# Fitting a minibinder to queuine tRNA-ribosyltransferase

The target is bacterial queuine tRNA-ribosyltransferase: MFQFKLLKEDPHSRARRGRLETPHGTIETPIFMPVGTHGAVKAMTPAQVEETEAQIILSNTYHLHLKPGEGLVKKAGGLHKFMNWKRPILTDSGGFQVFSLPKKRIGDDGVHFRHELTGEEIFLGPKEAMQIENDLGADIIMAFDECIPYPTTHDYAAKSVKKTIRWAESCLKHHARDDQALFGIVQGGVYEDLRRECAETLTAMNFPGYAIGGVSVGEGLDLLKQVVEYTEPFMPKNKPRYLMGVGLPEDILESIERGMDMFDCVIPTRYARSATLFTKRGKIRLTNRNFRRDFFPVDPSCDCYCCRNFTRAYLHHLYNANEILSATLAAIHNVRFYLNMVAGARAAIEAGDYLRFKEDFLGEYLPSKK

The starting design is a 65-residue minibinder: MNLSDAELEQVLVRLGRMTASARERSYKRFKAQASDELPMRLFLVYRRRVAGPDGPRMLREWAAR

Predicted structure:
């Protein structure tokens, strides 16, 4: 059964330590969720993802609906059986991807668009999203909402918030599984009054958890912090708080300080494919010629499979040779880096010392302090 | 310069006491002074220690800096 317990609040910030029970396991928060867009964390086996100590992964309802289709996943016994991942899964509703499409028609009850491979006309709304997410069988599912662009006007954002609220009610009506937790998504762009209205209205519907959506869409870190700061007071303390699509290490640590529990981003795996890897002293790009003869681990303090076994020079060679293994080794490292960071955040919150942890981490990590 | 494996272990002990930035600078100096084979030999000693019974403790200590 789904249950969230608030275990501790940091005495000097809004940072919080929690525990989330799901049908497929326990999640210790703050937590980062690696993204497995098509039911796979790119370049990694489930065993490799488990070795990074990932407690939950994210998959994408839009992409799985198009390929291979939720009907096939249901026949396989659900997403856990289909991809051989035994720990918790979150699926988003596909709203962000659909609203990012250049050719779409938004109606009162959903969105019309075309299949990217076949050209077939497709409709996706709250009812359809709930049916798809029911068939996929994730532990946590997201409401279908409209993602508000940045920049936009207050008038547009206000109308979109009303639609998001109406669609959240429809998602509740059409959600039928007792073994899934449906999260409401707070929208409102960068507008404090709209974020408050949306958050208050959604909490009155009593979702088991809440997300902040429509951030990290080009507004920058300062505005992201402000949106989180003025939304957080209206999110129930006894429920998990998910900041969608965030982000870089500094974005995550600033958002933990502001009371957020759950995070996802493609950055660790996407950067791995482009030879950018995270270290305690900041990011490095392994295609740089300086690494050609560098026989040190990517980060000698990292406990991942890549750092324990291979050198920067080896990965440099793999990238130059276009070897697929480069993506796997770098993804293992980058995902483990993120998970180590949030594990450190959890320990710091337990010790009542989150702000010192954040300052020490960012003091070494950020380039301006080098 | 040439070092035994025991001496390379002492290089690792000293590196483990440093912050990440200081460790990187010290490694760069080591590499500039070393014979061509010595940087890879240091990594092989590192990998052996990480694979050994004290590996998890070593990595926690390096990470704590």

The binder's four helices sit against a loop-rich surface of the target. Its hydrophobic part, formed by F295, F296, P297 and P300, lies among charged residues that include K280, R281, D294, R312 and E364. Below, residues numbered up to 65 belong to the binder and higher numbers to the target.

All structures and binding effects here are computed rather than measured. Each variant is built from the working design, the best so far, and compared with it.

## Helix 4 and the surface around K280 and D294

Does V13L/A63G make a better or a worse binder? V13 has no lasting target contact, while A63 hydrogen-bonds through its backbone to target K280. A worse one, the prediction says. G63 keeps that bond, L13 stays off the target, and L59 shifts from R308 to S301. These small changes do not clearly explain the loss.

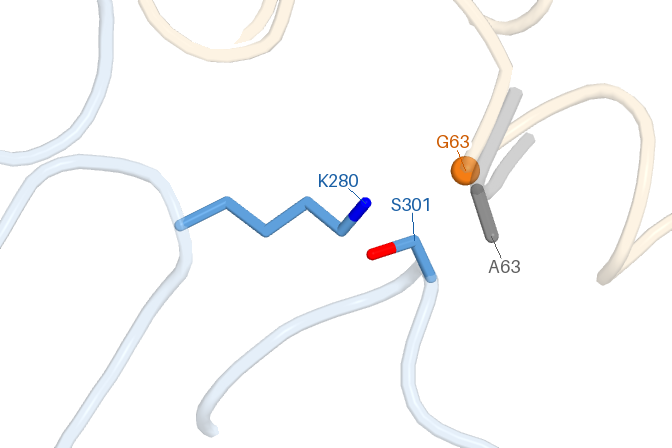
A63G beside target K280 and S301, with the old side chain gray, the new one orange and target residues blue. Only one of the repeated predictions is pictured each time, with dashes for its possible hydrogen bonds; the description keeps to bonds found in a majority of the models.

Does Y27V/K31Y/L59E/W62F lose affinity? Y27 lies against target F296 and hydrogen-bonds to D294 and the backbone of F295 and F296. K31 grazes N290, R293 and D294, L59 rests on D303 and R308, and W62 covers P300 and S301. Yes, predicted affinity falls sharply, and no reliable bound structure emerges. Valine cannot make tyrosine's side-chain hydrogen bonds, and E59 may be repelled by D303.

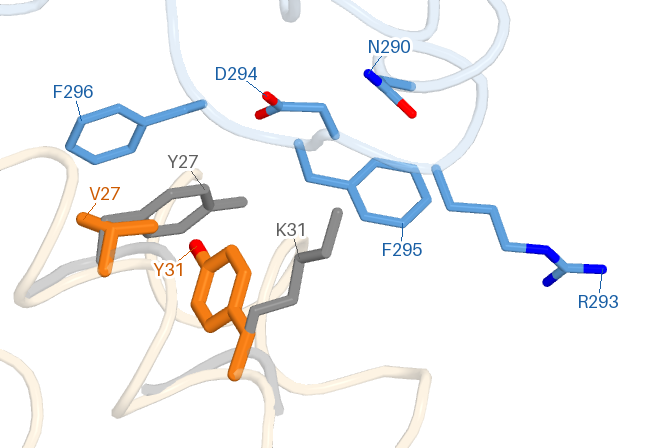
Y27V and K31Y overlaid on the working design's pose, near target D294, F295 and F296.

What's the binding verdict on L15Y/R23M/A63V/A64F? L15 touches target F296, R23 brushes P300 and S301, A63 bonds to K280, and A64 has no regular partner. Strongly unfavorable: predicted binding is much weaker, and the binder's placement is uncertain. Added bulk at positions 15, 63 and 64 might disturb the fit, but no single cause stands out.

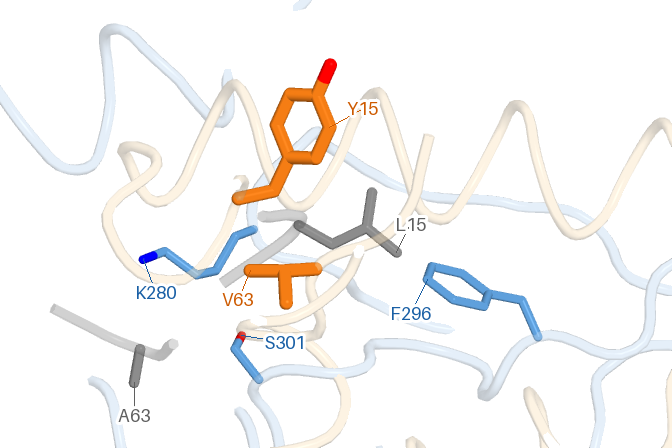
A63V and L15Y overlaid on the working design's pose, with target K280, F296 and S301.

Does R29E/K31E/D54S/R57E tighten or loosen the complex? Of the original residues, only K31 reaches the target, lightly touching N290, R293 and D294. The modelled complex loosens. E31 puts a negative charge near D294, a plausible penalty. Binder K28 gains a salt bridge to D294, but also approaches the positive R312.

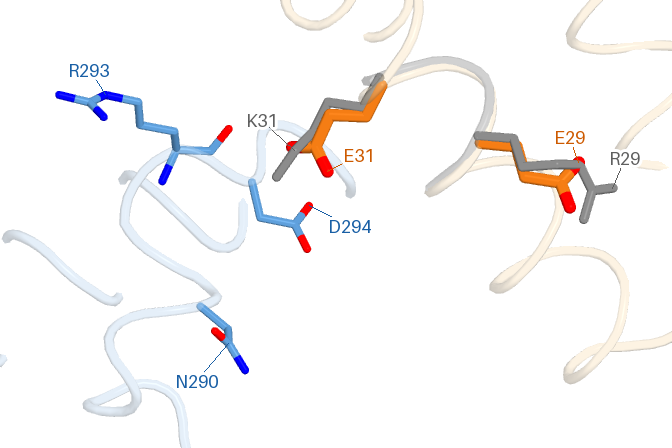
K31E and R29E, with target N290, R293 and D294.

Which way does binding move with L44D/A64R, at two positions without stable target contacts? Downward, in the prediction. R64 just reaches target K280 and A20 settles against it, while R47 loses its packing against N309 and L59 leaves R308. Those losses may matter, though neither can be assigned to one mutation.

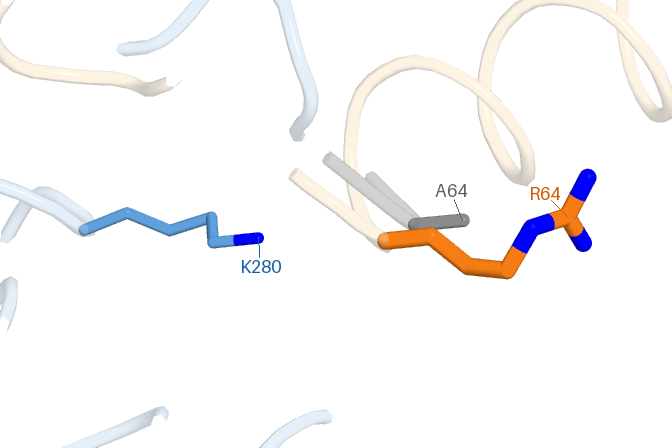
A64R beside target K280.

## Helices 2 and 3 along the R293–F296 loop

Is the binder better or worse with Y27S/P39A/V50Q/A63I? Y27 engages target D294 through F296, P39 sits on F295, V50 meets R308, and A63 bonds to K280. It is predicted to be far worse, with no dependable pose. Serine retains a hydroxyl but lacks tyrosine's reach and ring, which probably contributes.

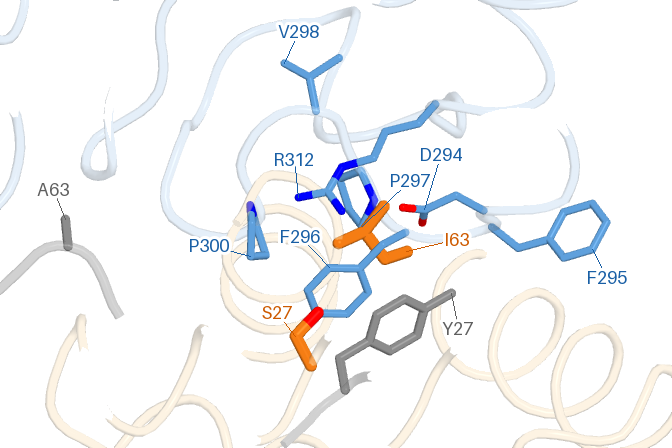
Y27S and A63I overlaid on the working design's pose, with target residues including D294, F296 and P300.

Does P39G/A63G cost affinity? P39 rests on target F295, and the backbone of A63 bonds to K280. No, predicted affinity rises, and both mutations enter the working design.

G39 only skims F295, and G63 keeps its bond. Y27 and K31 now press against D294, and L12 replaces L15 on F296, although Y27 loses its hydrogen bonds to the target backbone. Glycine may let the helices settle differently. A63G also appeared in an unfavorable variant, which points toward P39G without isolating it.

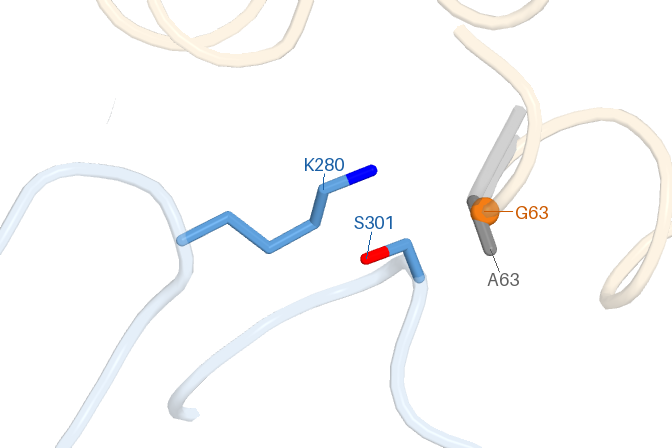
A63G with target K280 and S301.

What's the verdict on R23N/E24R? R23 lightly touches target P300 and S301, while E24 forms salt bridges with R281 and R312. Very unfavorable: computed binding is much weaker, and the binder cannot be placed reliably. The likeliest reason is that E24R brings a positive charge to arginines that previously held a negative one.

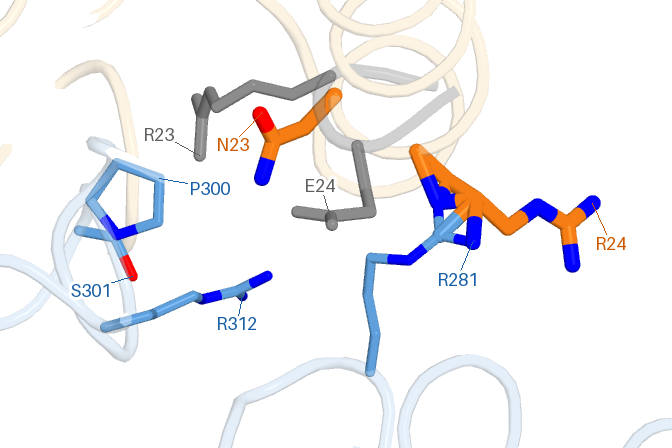
E24R and R23N, with target R281, R312, P300 and S301.

Does K31Q/L44D/D54N/R57E tighten or loosen the modelled complex? K31 lies against target D294, and the other three have no persistent contact. It tightens the complex in the model, so all four mutations are carried forward.

Q31 stays against D294 and adds a hydrogen bond to the R293 backbone. Y27 regains its bond to the F295 backbone, and K28 forms a salt bridge with D294, moving away from R281 but near R312. A neutral amide at 31 plausibly suits this loop because it donates a hydrogen bond without glutamate's repulsion, though the accompanying mutations may share the credit.

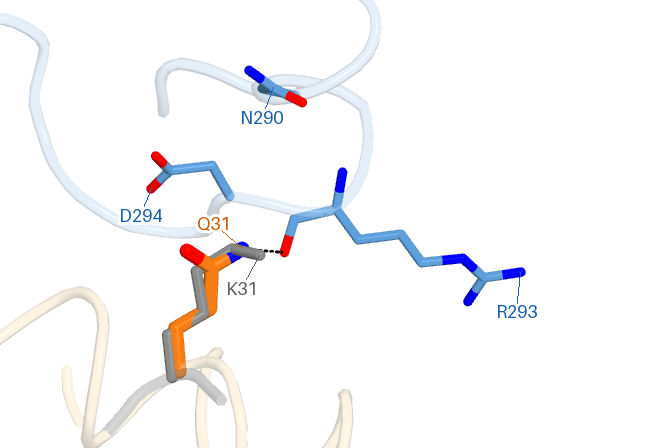
K31Q beside target N290, R293 and D294.

In which direction does T19D/Q31F/R47N/L59Q shift binding? T19 grazes target E364, Q31 engages R293 and D294, R47 brushes R308 and N309, and L59 rests on S301 and D303. Steeply downward, by prediction, leaving no trustworthy pose. Phenylalanine cannot supply glutamine's hydrogen bond, and D19 may be repelled by E364.

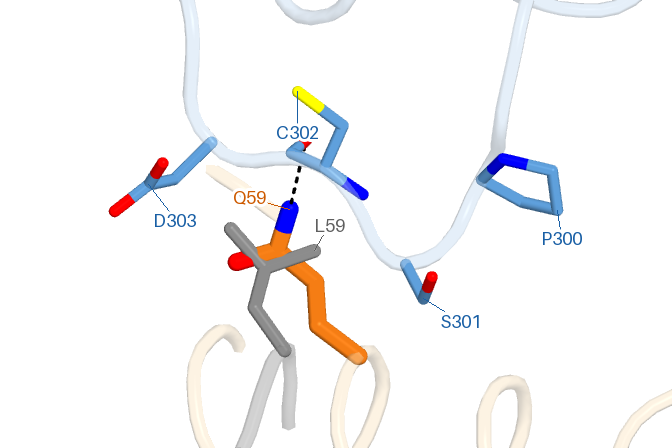
L59Q beside target P300, S301, C302 and D303.

Does R23Q/Q31L/D36Y/A64Q improve or worsen the binder? Q31 bonds to the target's R293 backbone, while D36 pairs with that arginine's charge and touches F295. R23 has glancing contact with P300 and S301, as A64 does with K280. The predicted binder is much worse, and its position is unresolved. Giving up both polar links to R293 is a reasonable explanation.

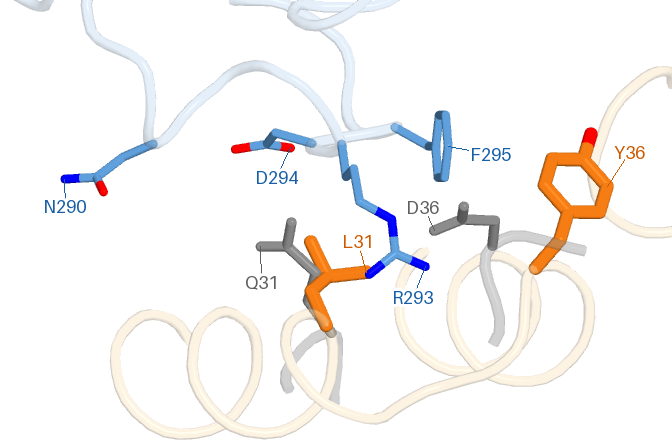
Q31L and D36Y, with target N290, R293, D294 and F295.

## The target's R281–R312 pair and the binder's central helices

Does E24D/Y27D lose affinity? E24 bridges target R281 and R312, and Y27 contacts D294, F295 and F296. Yes, the computed loss is large, with no convincing bound arrangement. D24 keeps the charge but may be too short to reach both arginines, while D27 removes the ring and would put an acid beside D294.

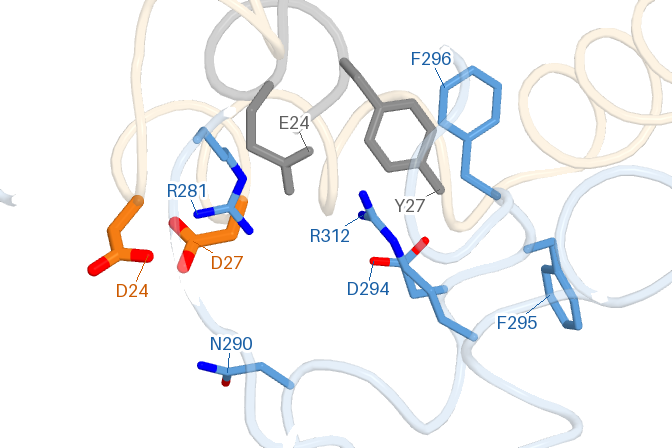
Y27D and E24D overlaid on the working design's pose, with target residues including R281, D294, F296 and R312.

How does binding fare with E24A/L42R/F43H/G63F? E24 holds the target's arginine pair, L42 touches F296, F43 nestles among P297, N309, F310 and T311, and G63 bonds to K280. Very unfavorably, according to the model, which cannot place the binder with confidence. Losing the salt bridges and making two hydrophobic contacts more polar could each be costly.

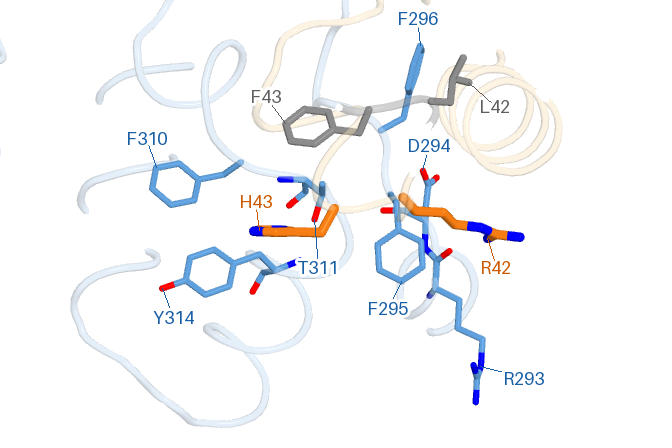
F43H and L42R overlaid on the working design's pose, with target residues including F296, F310 and T311.

Is the complex tighter or looser with S26A/R29E/R49M/A64R? A64 brushes target K280, and the others have no consistent contact. Neither: predicted binding is about the same, and the working design stays as it is. None of the new residues holds a target contact, which probably explains the tolerance.

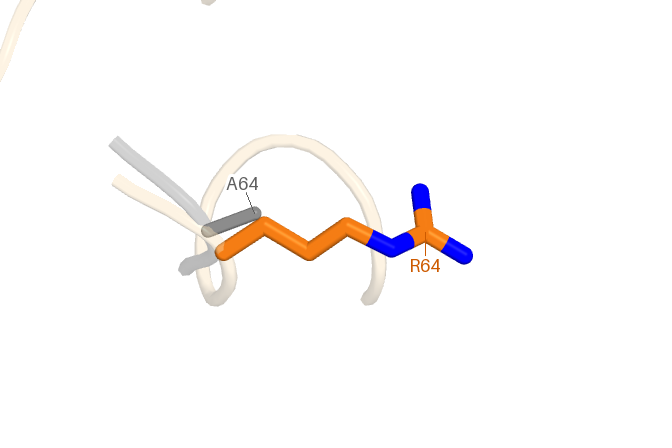
A64R, with no target residue close enough to be drawn.

## The contacts at target E364 and P300

Which way does S21Q/Y27L/D36W/W62L take binding? S21 hydrogen-bonds to target E364 through both backbone and side chain. Y27 engages D294 through F296, D36 meets R293 and F295, and W62 covers F296, P300 and S301. Far downward in the prediction, with no secure pose. Leucine is hydrophobic but offers neither tyrosine's hydroxyl nor tryptophan's broad face. Those losses may compound the removal of D36's charge.

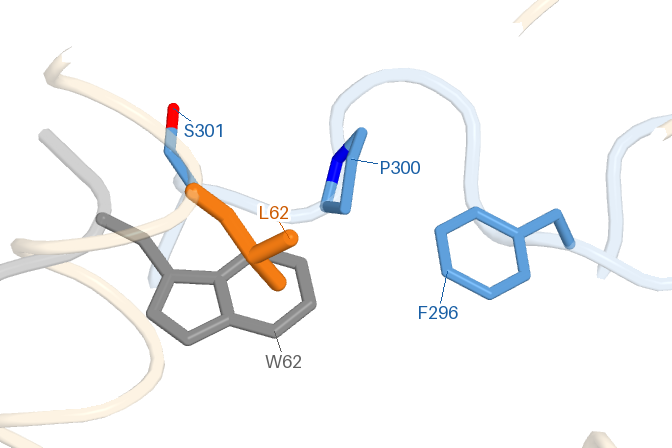
W62L beside target F296, P300 and S301.

Is S21A/R23K/R47T/L59M a better or a worse binder? S21 bonds to target E364 and L59 rests on S301 and D303, while R23 skims P300 and S301, and R47 skims R308 and N309. It is predicted to be far worse, and its bound structure is uncertain. Removing serine's hydroxyl may contribute, but the contacts hardly explain so large a drop from mostly mild mutations.

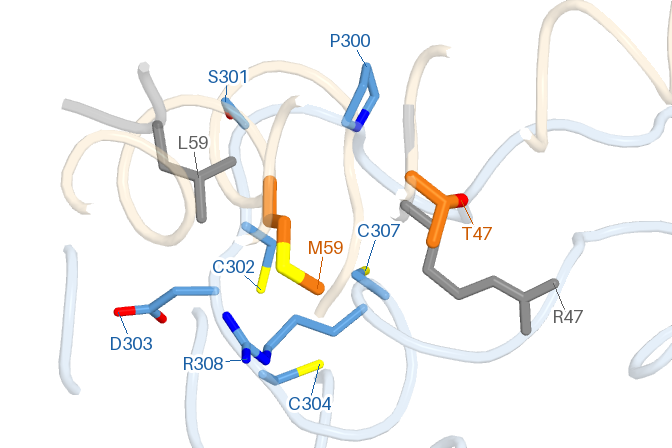
L59M and R47T overlaid on the working design's pose, with target residues including S301, D303 and R308.

Does S21H/Y46V give up affinity? S21 bonds to target E364, while Y46 lies against P297 and P300 and hydrogen-bonds to the P300 backbone. Yes, predicted affinity drops greatly.

H21 still bonds to E364 and also touches R281. V46 only grazes F296 and P297, and both L12 and L42 lose their hold on F296. New hydrogen bonds from Y27 and K28 to the target backbone apparently cannot compensate. The thinner hydrophobic packing suggests Y46V as the main cause, though S21H may contribute.

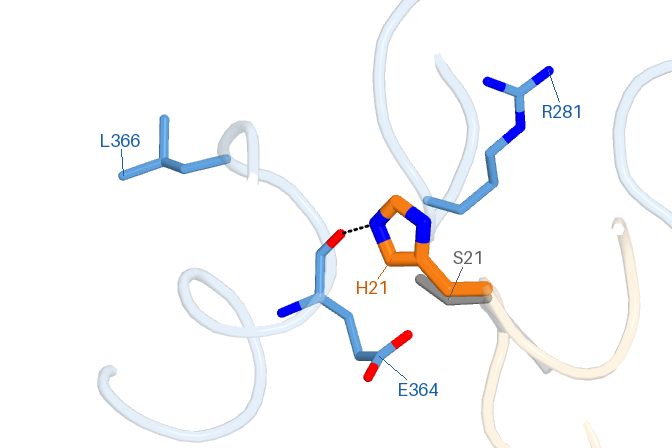
S21H beside target R281, E364 and L366.

## What this surface wants from a binder

The best design carries K31Q/P39G/L44D/D54N/R57E/A63G. It is predicted to bind far better than the start, with a confidently modelled interface.

Its sequence is: MNLSDAELEQVLVRLGRMTASARERSYKRFQAQASDELGMRLFDVYRRRVAGPNGPEMLREWGAR

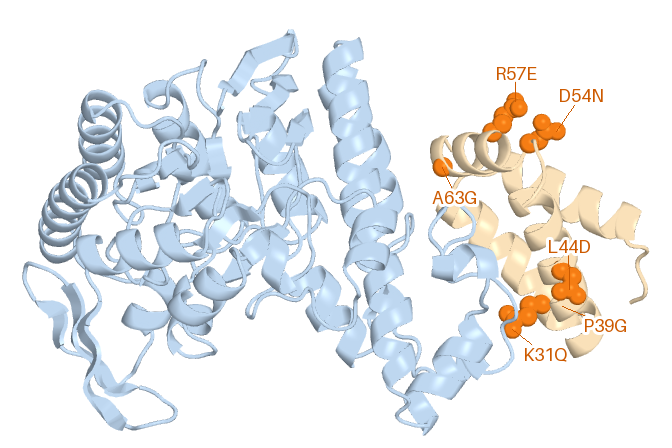
The final complex, with the target pale blue, the binder pale orange and side chains that differ from the start as orange spheres.

The predictions favor large aromatic side chains over the target's hydrophobic loop: Y27 on F296, F43 among P297 and N309 through T311, Y46 on P297 and P300, and W62 across F296, P300 and S301. Both tyrosines also supply hydrogen bonds. Nonpolar L12, M40, L42, V50 and L59 complete the packing.

Around that center, they favor matched polar partners: glutamate at 24 for target R281 and R312, aspartate at 36 for R293, lysine at 28 for D294, serine at 21 for E364, and a neutral amide at 31 for the R293 backbone. Small residues at 20 and 63 bond through their backbones, and glycine at 39 is favored together with glycine at 63.

The predictions argue against shrinking the aromatics, putting charge into the hydrophobic contacts, shortening or removing the acid at 24, and adding acids beside target D294. Positions that stay off the target, such as 26, 29 and 49, appear more forgiving. Because every variant combines mutations, these preferences for individual positions remain inferences.